# Designing a minibinder for a DUF4442 domain-containing protein

Target, a DUF4442 domain-containing protein: MSIGEMLAATVPMVRTLNLEYLETTPEKAVLALPDQSEYRNHVGGPHAGAMFTLGESASGAVVLAAFGDQLSRAVPLPVKAEIAFKKVALGPVTATATLGRPIAEVVAELDAGTRPEFPVSVAIRREDGAVTGEMTVVWTLRPNG

Starting minibinder: KPLKNPRLFAMFMKVKSKAEAEQKTADFIKEQSAKNPDKEYEVKIFEMDDGTYVAAVYRADKQ

Predicted structure:
């Protein structure tokens, strides 16, 4: 199965919104939110909550890819998220999430016995490439215990 | 016997075979059970398109 199929099987919100995983690497994830009448706002674009869920899910995909080998000993958790809504969103939108710290630096902090924090930057674009939203999601790795 | 209110506790990703995924999770659960005698564990193993395996370990309080 693809990573997107696995996440849809284990994360109900991913399945509910029909999020599509277009790219997932340790540095970058690209997800799409299809144009769906169920999640439209009052002007016919994607609801702001659906845009947030798209961006947060994109950030989670990058965390999974970047820190997957750490997940036997630590749980990734979001700490804080900010979103700014830019140009009006119409039709399907795509979120690009980018890891904001080197993986080795974060892992070194975890090895040192701390709870590292790291940002993931997200840009949400409509079909013509215009940015409709910008997010930062700060994550931590909490040691199992 | 399914766990009551399981929560994702750990994941092993990019495991090269199903047999290795089963062994890694068995060893992990043995170690965790010794540390946390009040807990019980369940494993789900997924075969990925790249031929690797993901093993998800869920934990719950003993019933």
């Amino acid at each position: 199965m693809s990573i997107g199929e696995m996440l849809a099987a284990t994360v109900p919100m991913v399945r509910t919104l029909n999020l599509e995983y277009l790219e997932t690497t340790p540095e970058k994830a690209v997800l799409a939110l299809p144009d769906q009448s169920e999640y439209r706002n009052h002007v016919g674009g994607p609801h702001a909550g659906a845009m947030f869920t798209l961006g947060e899910s994109a950030s989670g995909a990058v965390v999974l890819a970047a820190f997957g080998d750490q997940l036997s000993r630590a749980v990734p958790l979001p700490v804080k998220a900010e979103i700014a809504f830019k140009k009006v969103a119409l039709g399907p939108v795509t979120a690009t999430a980018t890891l904001g710290r080197p993986i080795a630096e974060v892992v070194a902090e975890l090895d040192a016995g701390t709870r590292p924090e790291f940002p993931v930057s997200v840009a949400i674009r409509r079909e013509d490439g215009a940015v409709t939203g910008e997010m930062t999601v700060v994550w931590t790795l909490r040691p199992n215990g | 016997k399914p766990l009551k209110n399981p929560r994702l506790f750990a994941m092993f990703m990019k495991v090269k075979s199903k047999a290795e995924a089963e062994q890694k999770t068995a060893d992990f659960i043995k170690e965790q059970s010794a540390k946390n005698p009040d807990k019980e564990y369940e494993v789900k193993i997924f075969e990925m398109d790249d031929g690797t395996y993901v093993a998800a370990v869920y934990r719950a309080d003993k019933q």

All structures and binding effects described here are computational predictions, and none was measured in an experiment.

## The binder's sheet and loops

Problem 1. If M11F+D49E were adopted, would it be worth keeping for predicted binding?

Solution. No, predicted binding declines, and the starting sequence remains the working design. The changes put an aromatic ring in the binder's first strand and lengthen an acidic loop residue. Neither version has a reliable placement on the target, so contacts cannot explain the decline.

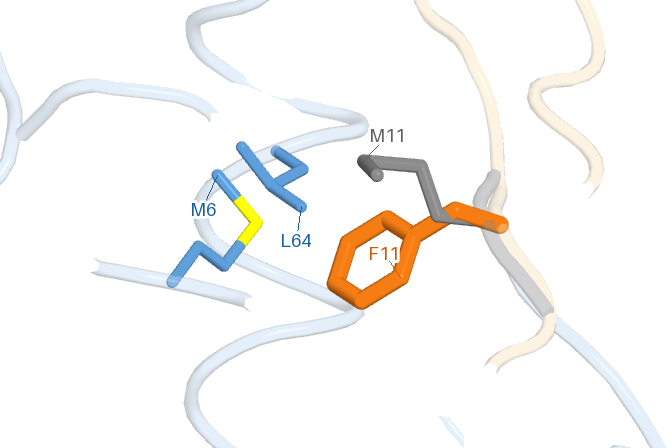
M11F near target Met6 and Leu64, with the old binder laid onto the new pose; in close-ups the old side chain is gray, the new one orange and the target's residues blue. Each close-up shows one of several predicted models, with close polar atoms joined by dashes; the text counts only contacts that most of the models share.

Problem 2. Is N36H+A56M predicted to be deleterious to binding of the target?

Solution. No, it is predicted to be advantageous, and both changes enter the working design. The binder now has a credible docked position. Met56, in its third strand, lies against Met6 and Thr10 of a target helix, while His36, in a loop, grazes the target's terminal Gly145. Methionine plausibly covers nonpolar surface that alanine cannot reach, but this trial does not separate the two changes.

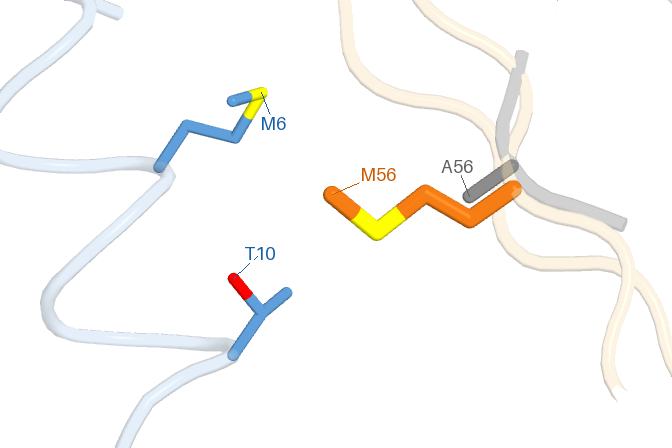
A56M with target Met6 and Thr10.

Problem 3. Does H36F+D49P weaken predicted binding?

Solution. Yes, greatly, and the pair is dropped. In the working design, the binder's loop residue Asp49 rests against target Met1, makes a backbone-to-backbone hydrogen bond with it, and also bonds to the backbone of target Met1 and Ser2. Proline has neither a backbone NH nor a polar side chain, which may be why the variant has no dependable pose. Replacing His36, in light contact with target Gly145, could also contribute.

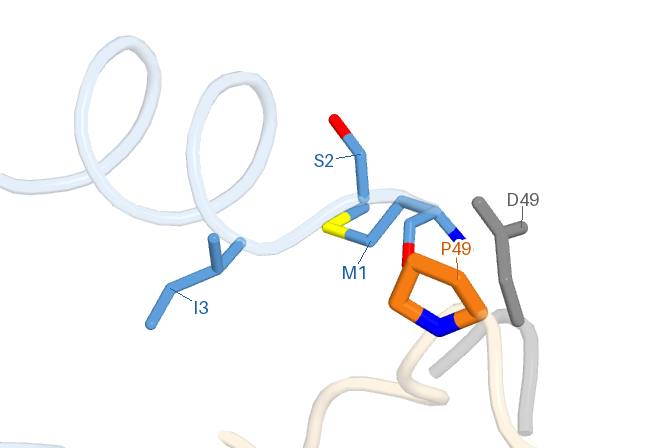
D49P near target Met1, Ser2 and Ile3, with the variant laid onto the earlier design's pose.

## The first strand and the loop after it

Problem 4. Relative to the working design, is the M13N variant predicted to be a tighter or a looser binder?

Solution. Much looser in the prediction, so Met13 stays. This binder loop residue lies against Gly68 in a target helix, and with asparagine the binder no longer settles in a clear position. Glycine leaves an open patch on a helix that a long nonpolar side chain can cover. The shorter, polar asparagine is probably ill suited to that job.

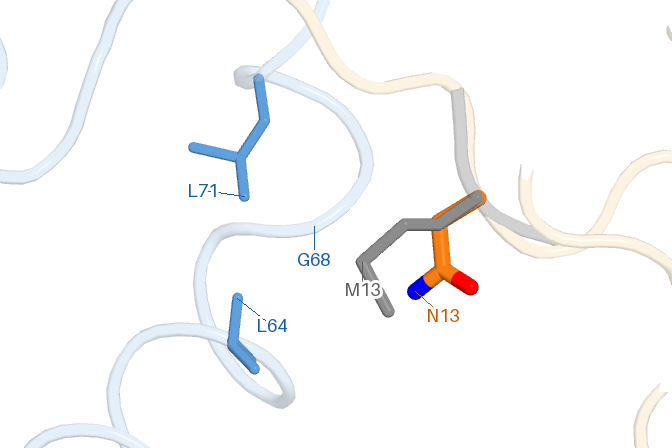
M13N near target Leu64, Gly68 and Leu71, with the variant laid onto the earlier design's pose.

Problem 5. Would F9N be worth keeping for binding purposes?

Solution. Yes, predicted binding improves, and Asn9 joins the working design. This first-strand position keeps its backbone hydrogen bond to target Asn144 but gives up the ring's contact with that residue. Elsewhere, the binder's Phe28 now meets Asn144, and its His36 hydrogen bonds to the backbone of target Gly145. A smaller, polar side chain may let the target's tail sit closer to the binder's helix.

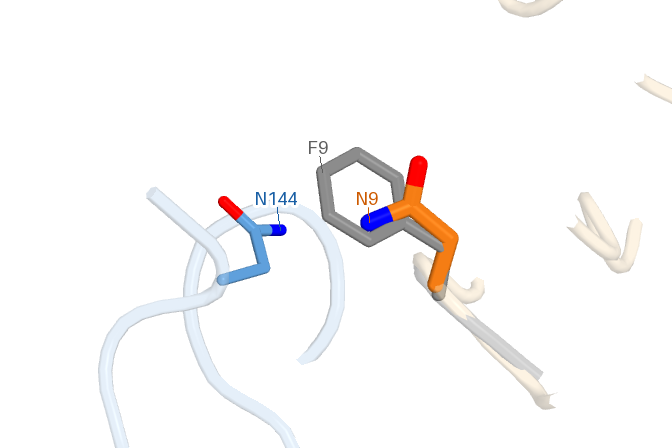
F9N with target Asn144.

## Contacts with the target's N-terminus and helices

Problem 6. Is M48Q deleterious to modelled binding?

Solution. Yes, severely so in the model, and it is discarded. Met48, in the binder's second strand, nestles against target Met1 and Met6, whereas the glutamine variant cannot be placed with confidence. Glutamine is about as long as methionine, so the likely problem is polarity: an amide pressed between methionines gives up water and finds few hydrogen-bond partners in return.

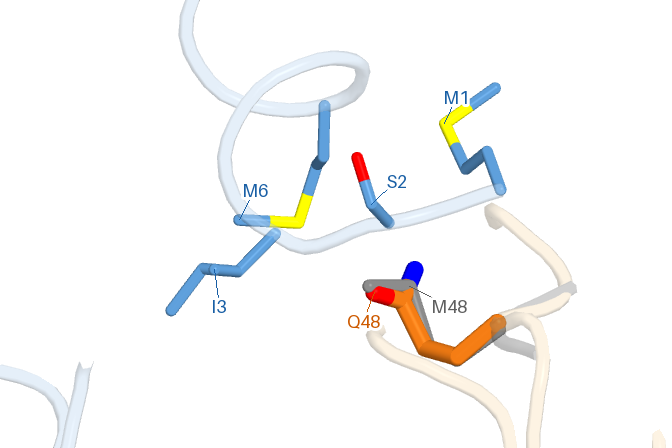
M48Q near target Met1, Ser2, Ile3 and Met6, with the variant laid onto the earlier design's pose.

Problem 7. Does M13N+K14R weaken binding in the model?

Solution. Yes, predicted binding falls sharply, and neither change is kept. The binder's Met13 had covered target Gly68, while its loop neighbour Lys14 had no lasting contact, and the variant's docking is uncertain. M13N alone was very damaging in trial 4, so it is the likely cause, and arginine at position 14 does not rescue it.

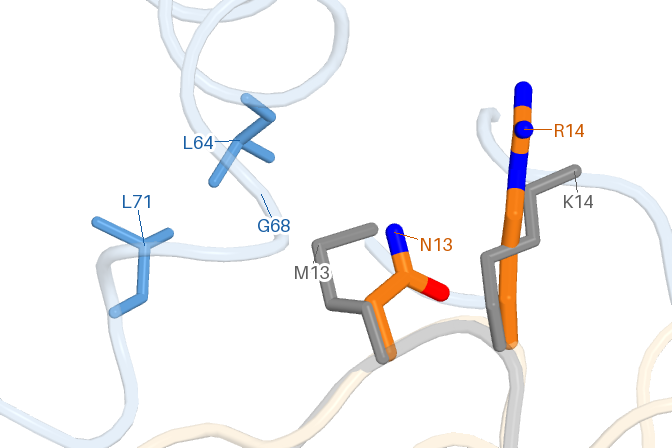
M13N+K14R near target Leu64, Gly68 and Leu71, with the variant laid onto the earlier design's pose.

Problem 8. Compared with the working design, is the D49H variant expected to bind more tightly or more loosely?

Solution. More loosely, by prediction, so Asp49 stays. Histidine keeps the backbone-to-backbone bond with target Met1 and lies against Met1 and Ser2, but it loses aspartate's additional hydrogen bonds to their backbone. It also removes a negative charge from beside target Glu5. The lost bonds apparently matter more than relief from that repulsion.

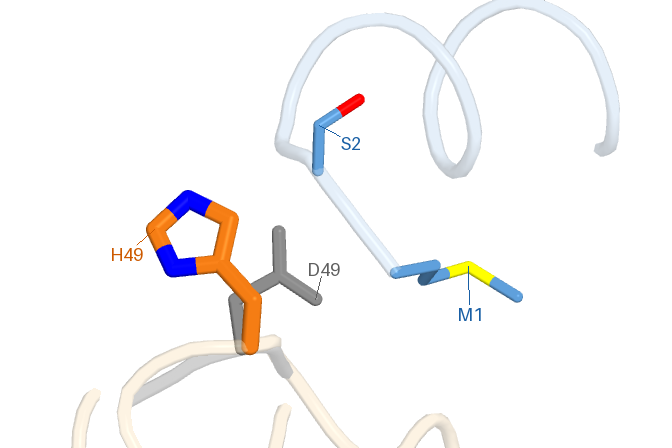
D49H with target Met1 and Ser2.

## The edges of the interface

Problem 9. If L8V+Q32D were adopted, would it be worth keeping for predicted binding?

Solution. No, predicted binding declines, and the pair is set aside. In the binder's first strand, Val8 brushes target Val75 much as leucine did. In its helix, Gln32 had lightly touched target Asn144 and Gly145, but Asp32 makes no consistent contact, and Phe28 also loses Asn144. Aspartate may be too short, or repelled by the carboxylate at the chain's end, although L8V cannot be ruled out as a cause.

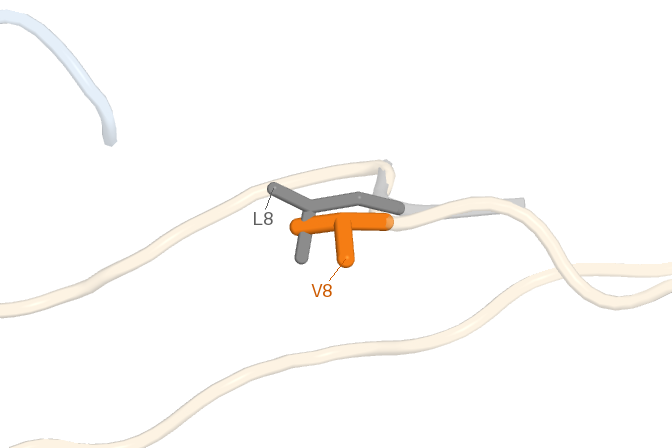
L8V, with no target residue close enough to be drawn.

Problem 10. Is K14R on its own predicted to be deleterious to binding?

Solution. No, it is predicted to be about neutral, and the working design keeps Lys14. Neither lysine nor arginine holds a contact with the target from this loop position, and the swap preserves the charge. The binder's Phe28 loses its contact with target Asn144, at no evident cost.

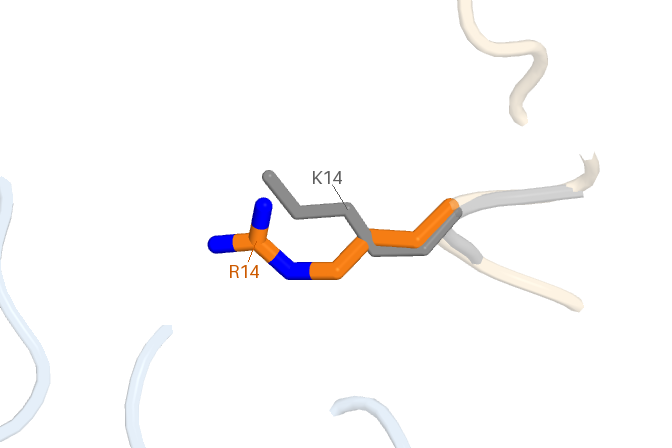
K14R, with no target residue close enough to be drawn.

## The first strand and its target partners

Problem 11. Does A10N+H36S weaken predicted binding?

Solution. Yes, by a large margin, and it is not carried forward. The binder's Ala10 sat snugly against target Ser72, whereas Asn10 only skims Leu71, Ser72 and Asn144. On either side of it, backbone hydrogen bonds disappear: binder Asn9 to target Asn144, and binder Met11 to target Leu71. A new contact between binder Met13 and Leu71 does not compensate. The larger side chain may push the strand out of place, but Ser36 also loses histidine's bond to target Gly145, so either change could be responsible.

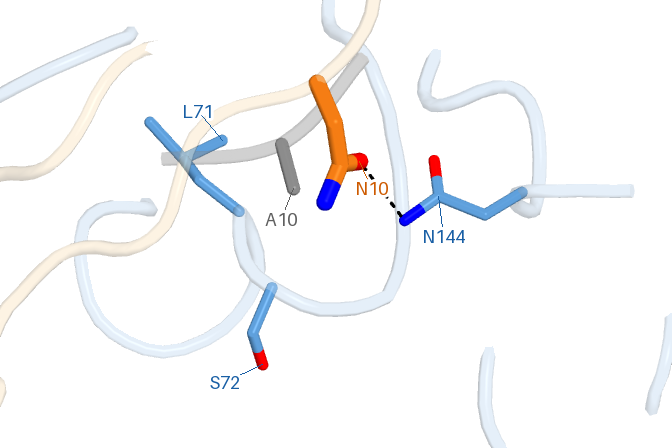
A10N with target Leu71, Ser72 and Asn144.

Problem 12. Relative to the working design, is L8Q+D49N a tighter or a looser binder in the model?

Solution. Far looser in the model, so both changes are dropped. No trustworthy pose remains. The binder's Leu8 had only marginal contact with target Val75, while its Asp49 bonded to the backbone of target Met1 and Ser2. Neutral asparagine may accept those bonds less well than a carboxylate, and glutamine may disturb the first strand. Their effects cannot be separated here.

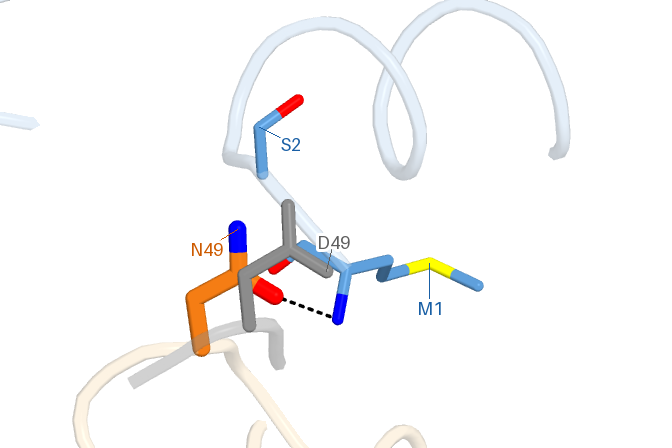
D49N with target Met1 and Ser2.

Problem 13. Would F12S+M56N be worth keeping for binding purposes?

Solution. No, predicted binding drops steeply, and the working design stands. The binder's Phe12 had rested on target Ser72, and its Met56 on target Met6 and Thr10. With smaller, polar residues at both strand positions, the binder finds no well-defined seat. Lost packing is a reasonable explanation, though each position's share is unknown.

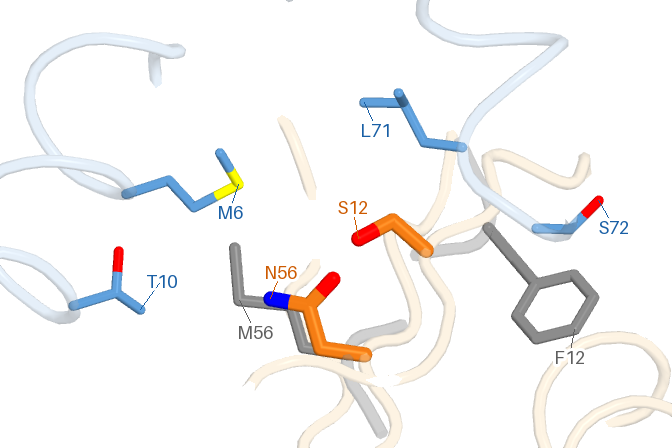
F12S+M56N near target Met6, Thr10, Leu71 and Ser72, with the variant laid onto the earlier design's pose.

## The binder's helix and neighbouring sheet

Problem 14. Is K14R+Q32K predicted to be deleterious to binding of the target?

Solution. No, it is predicted to be advantageous, and both changes enter the working design. Where the binder's Gln32 only brushed the target's tail, Lys32 hydrogen bonds to Asn144 and to the backbone of Gly145, and lies against Gly145. The binder's Asn9 gains a bond to the backbone of Asn144, while its His36 loses the bond to Gly145.

Arg14 makes no persistent contact and was neutral alone in trial 10, so Q32K probably supplies the gain. A long, positive side chain should suit the carboxylate at the chain's end, which also fits the decline of the Asp32 variant in trial 9.

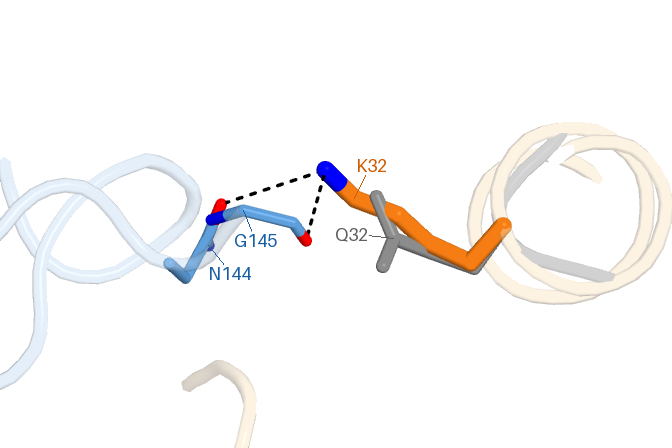
Q32K with target Asn144 and Gly145.

Problem 15. Does M48N weaken modelled binding?

Solution. Yes, heavily, so Met48 stays. The binder's methionine fits against target Met1 and Met6, and with asparagine the complex becomes uncertain. Amides of two different lengths have now fared badly here, which suggests that this patch needs a nonpolar side chain.

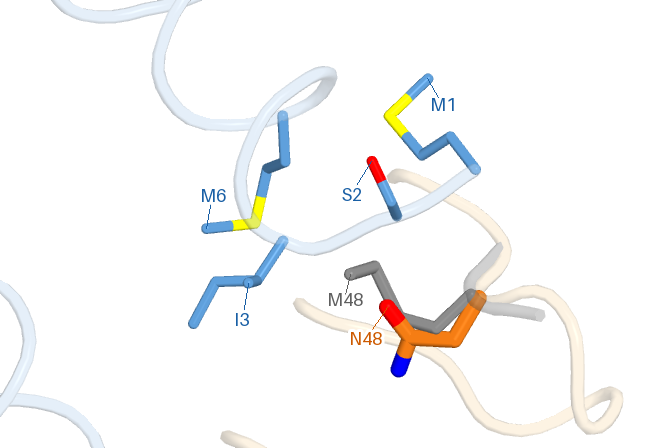
M48N near target Met1, Ser2, Ile3 and Met6, with the variant laid onto the earlier design's pose.

Problem 16. Against the working design, is the Y58F variant predicted to bind more tightly or more loosely?

Solution. More loosely, by prediction, and Tyr58 is retained. This residue in the binder's third strand just reaches target Thr10, and without the hydroxyl that contact fades. The binder's Asn9 and Lys32 also lose their bonds to the backbone of target Asn144 and Gly145, respectively. The hydroxyl may help set the binder's position, but its faint contact does not fully explain the result.

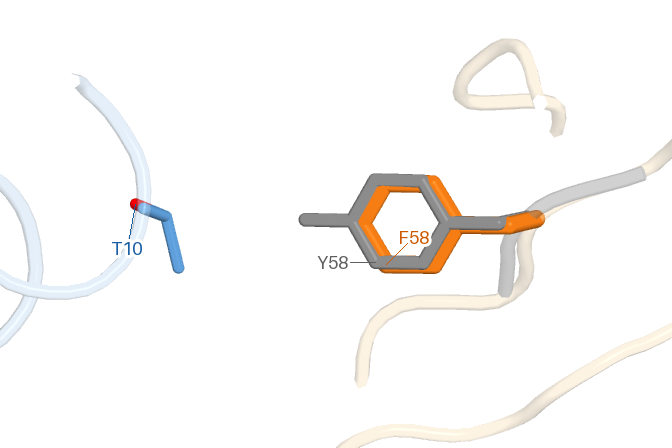
Y58F with target Thr10.

## What this target wants from a binder

The best design comes from trial 14. It carries F9N+K14R+Q32K+N36H+A56M, has a confidently modelled interface, and is predicted to bind far better than the start.

Final sequence: KPLKNPRLNAMFMRVKSKAEAEQKTADFIKEKSAKHPDKEYEVKIFEMDDGTYVAMVYRADKQ

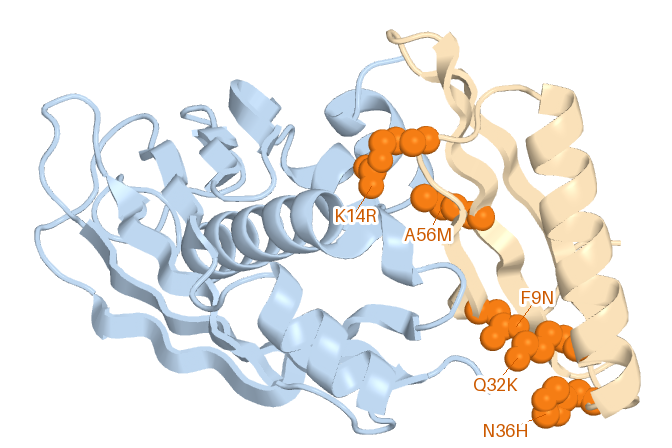
The whole final complex, with the target pale blue, the binder pale orange and the side chains that differ from the start as orange spheres.

The predictions favor a nonpolar face against target Met1, Met6 and Thr10, formed by the binder's Phe46, Met48, Val54 and Met56. The evidence is clearest for Met48, while Phe46 and Val54 were never varied. Beside that face, the backbones of binder Glu47 and Asp49 bond to target Met1. Aspartate is favored at position 49 despite the nearby target Glu5.

Along the binder's first strand, the predictions favor preserving Met11's backbone bonds to target Leu71 and Ser72, and its packing against Leu64 and Leu71. The small Ala10 and aromatic Phe12 lie against Ser72, though both were changed only in pairs. The binder's Met13 supplies nonpolar cover for target Gly68.

At the target's tail, Asn144 and Gly145, the predictions favor polar partners: asparagine at binder position 9 and lysine at 32, with Phe28 and His36 packed alongside. Binder position 14 accepts either lysine or arginine.

The changes to avoid, by these predictions, are amides at binder positions 13 and 48, histidine at 49, and loss of the Tyr58 hydroxyl. Paired changes also caution against an acid at 32, a larger residue at 10, proline or asparagine at 49, and small polar residues at 12 and 56.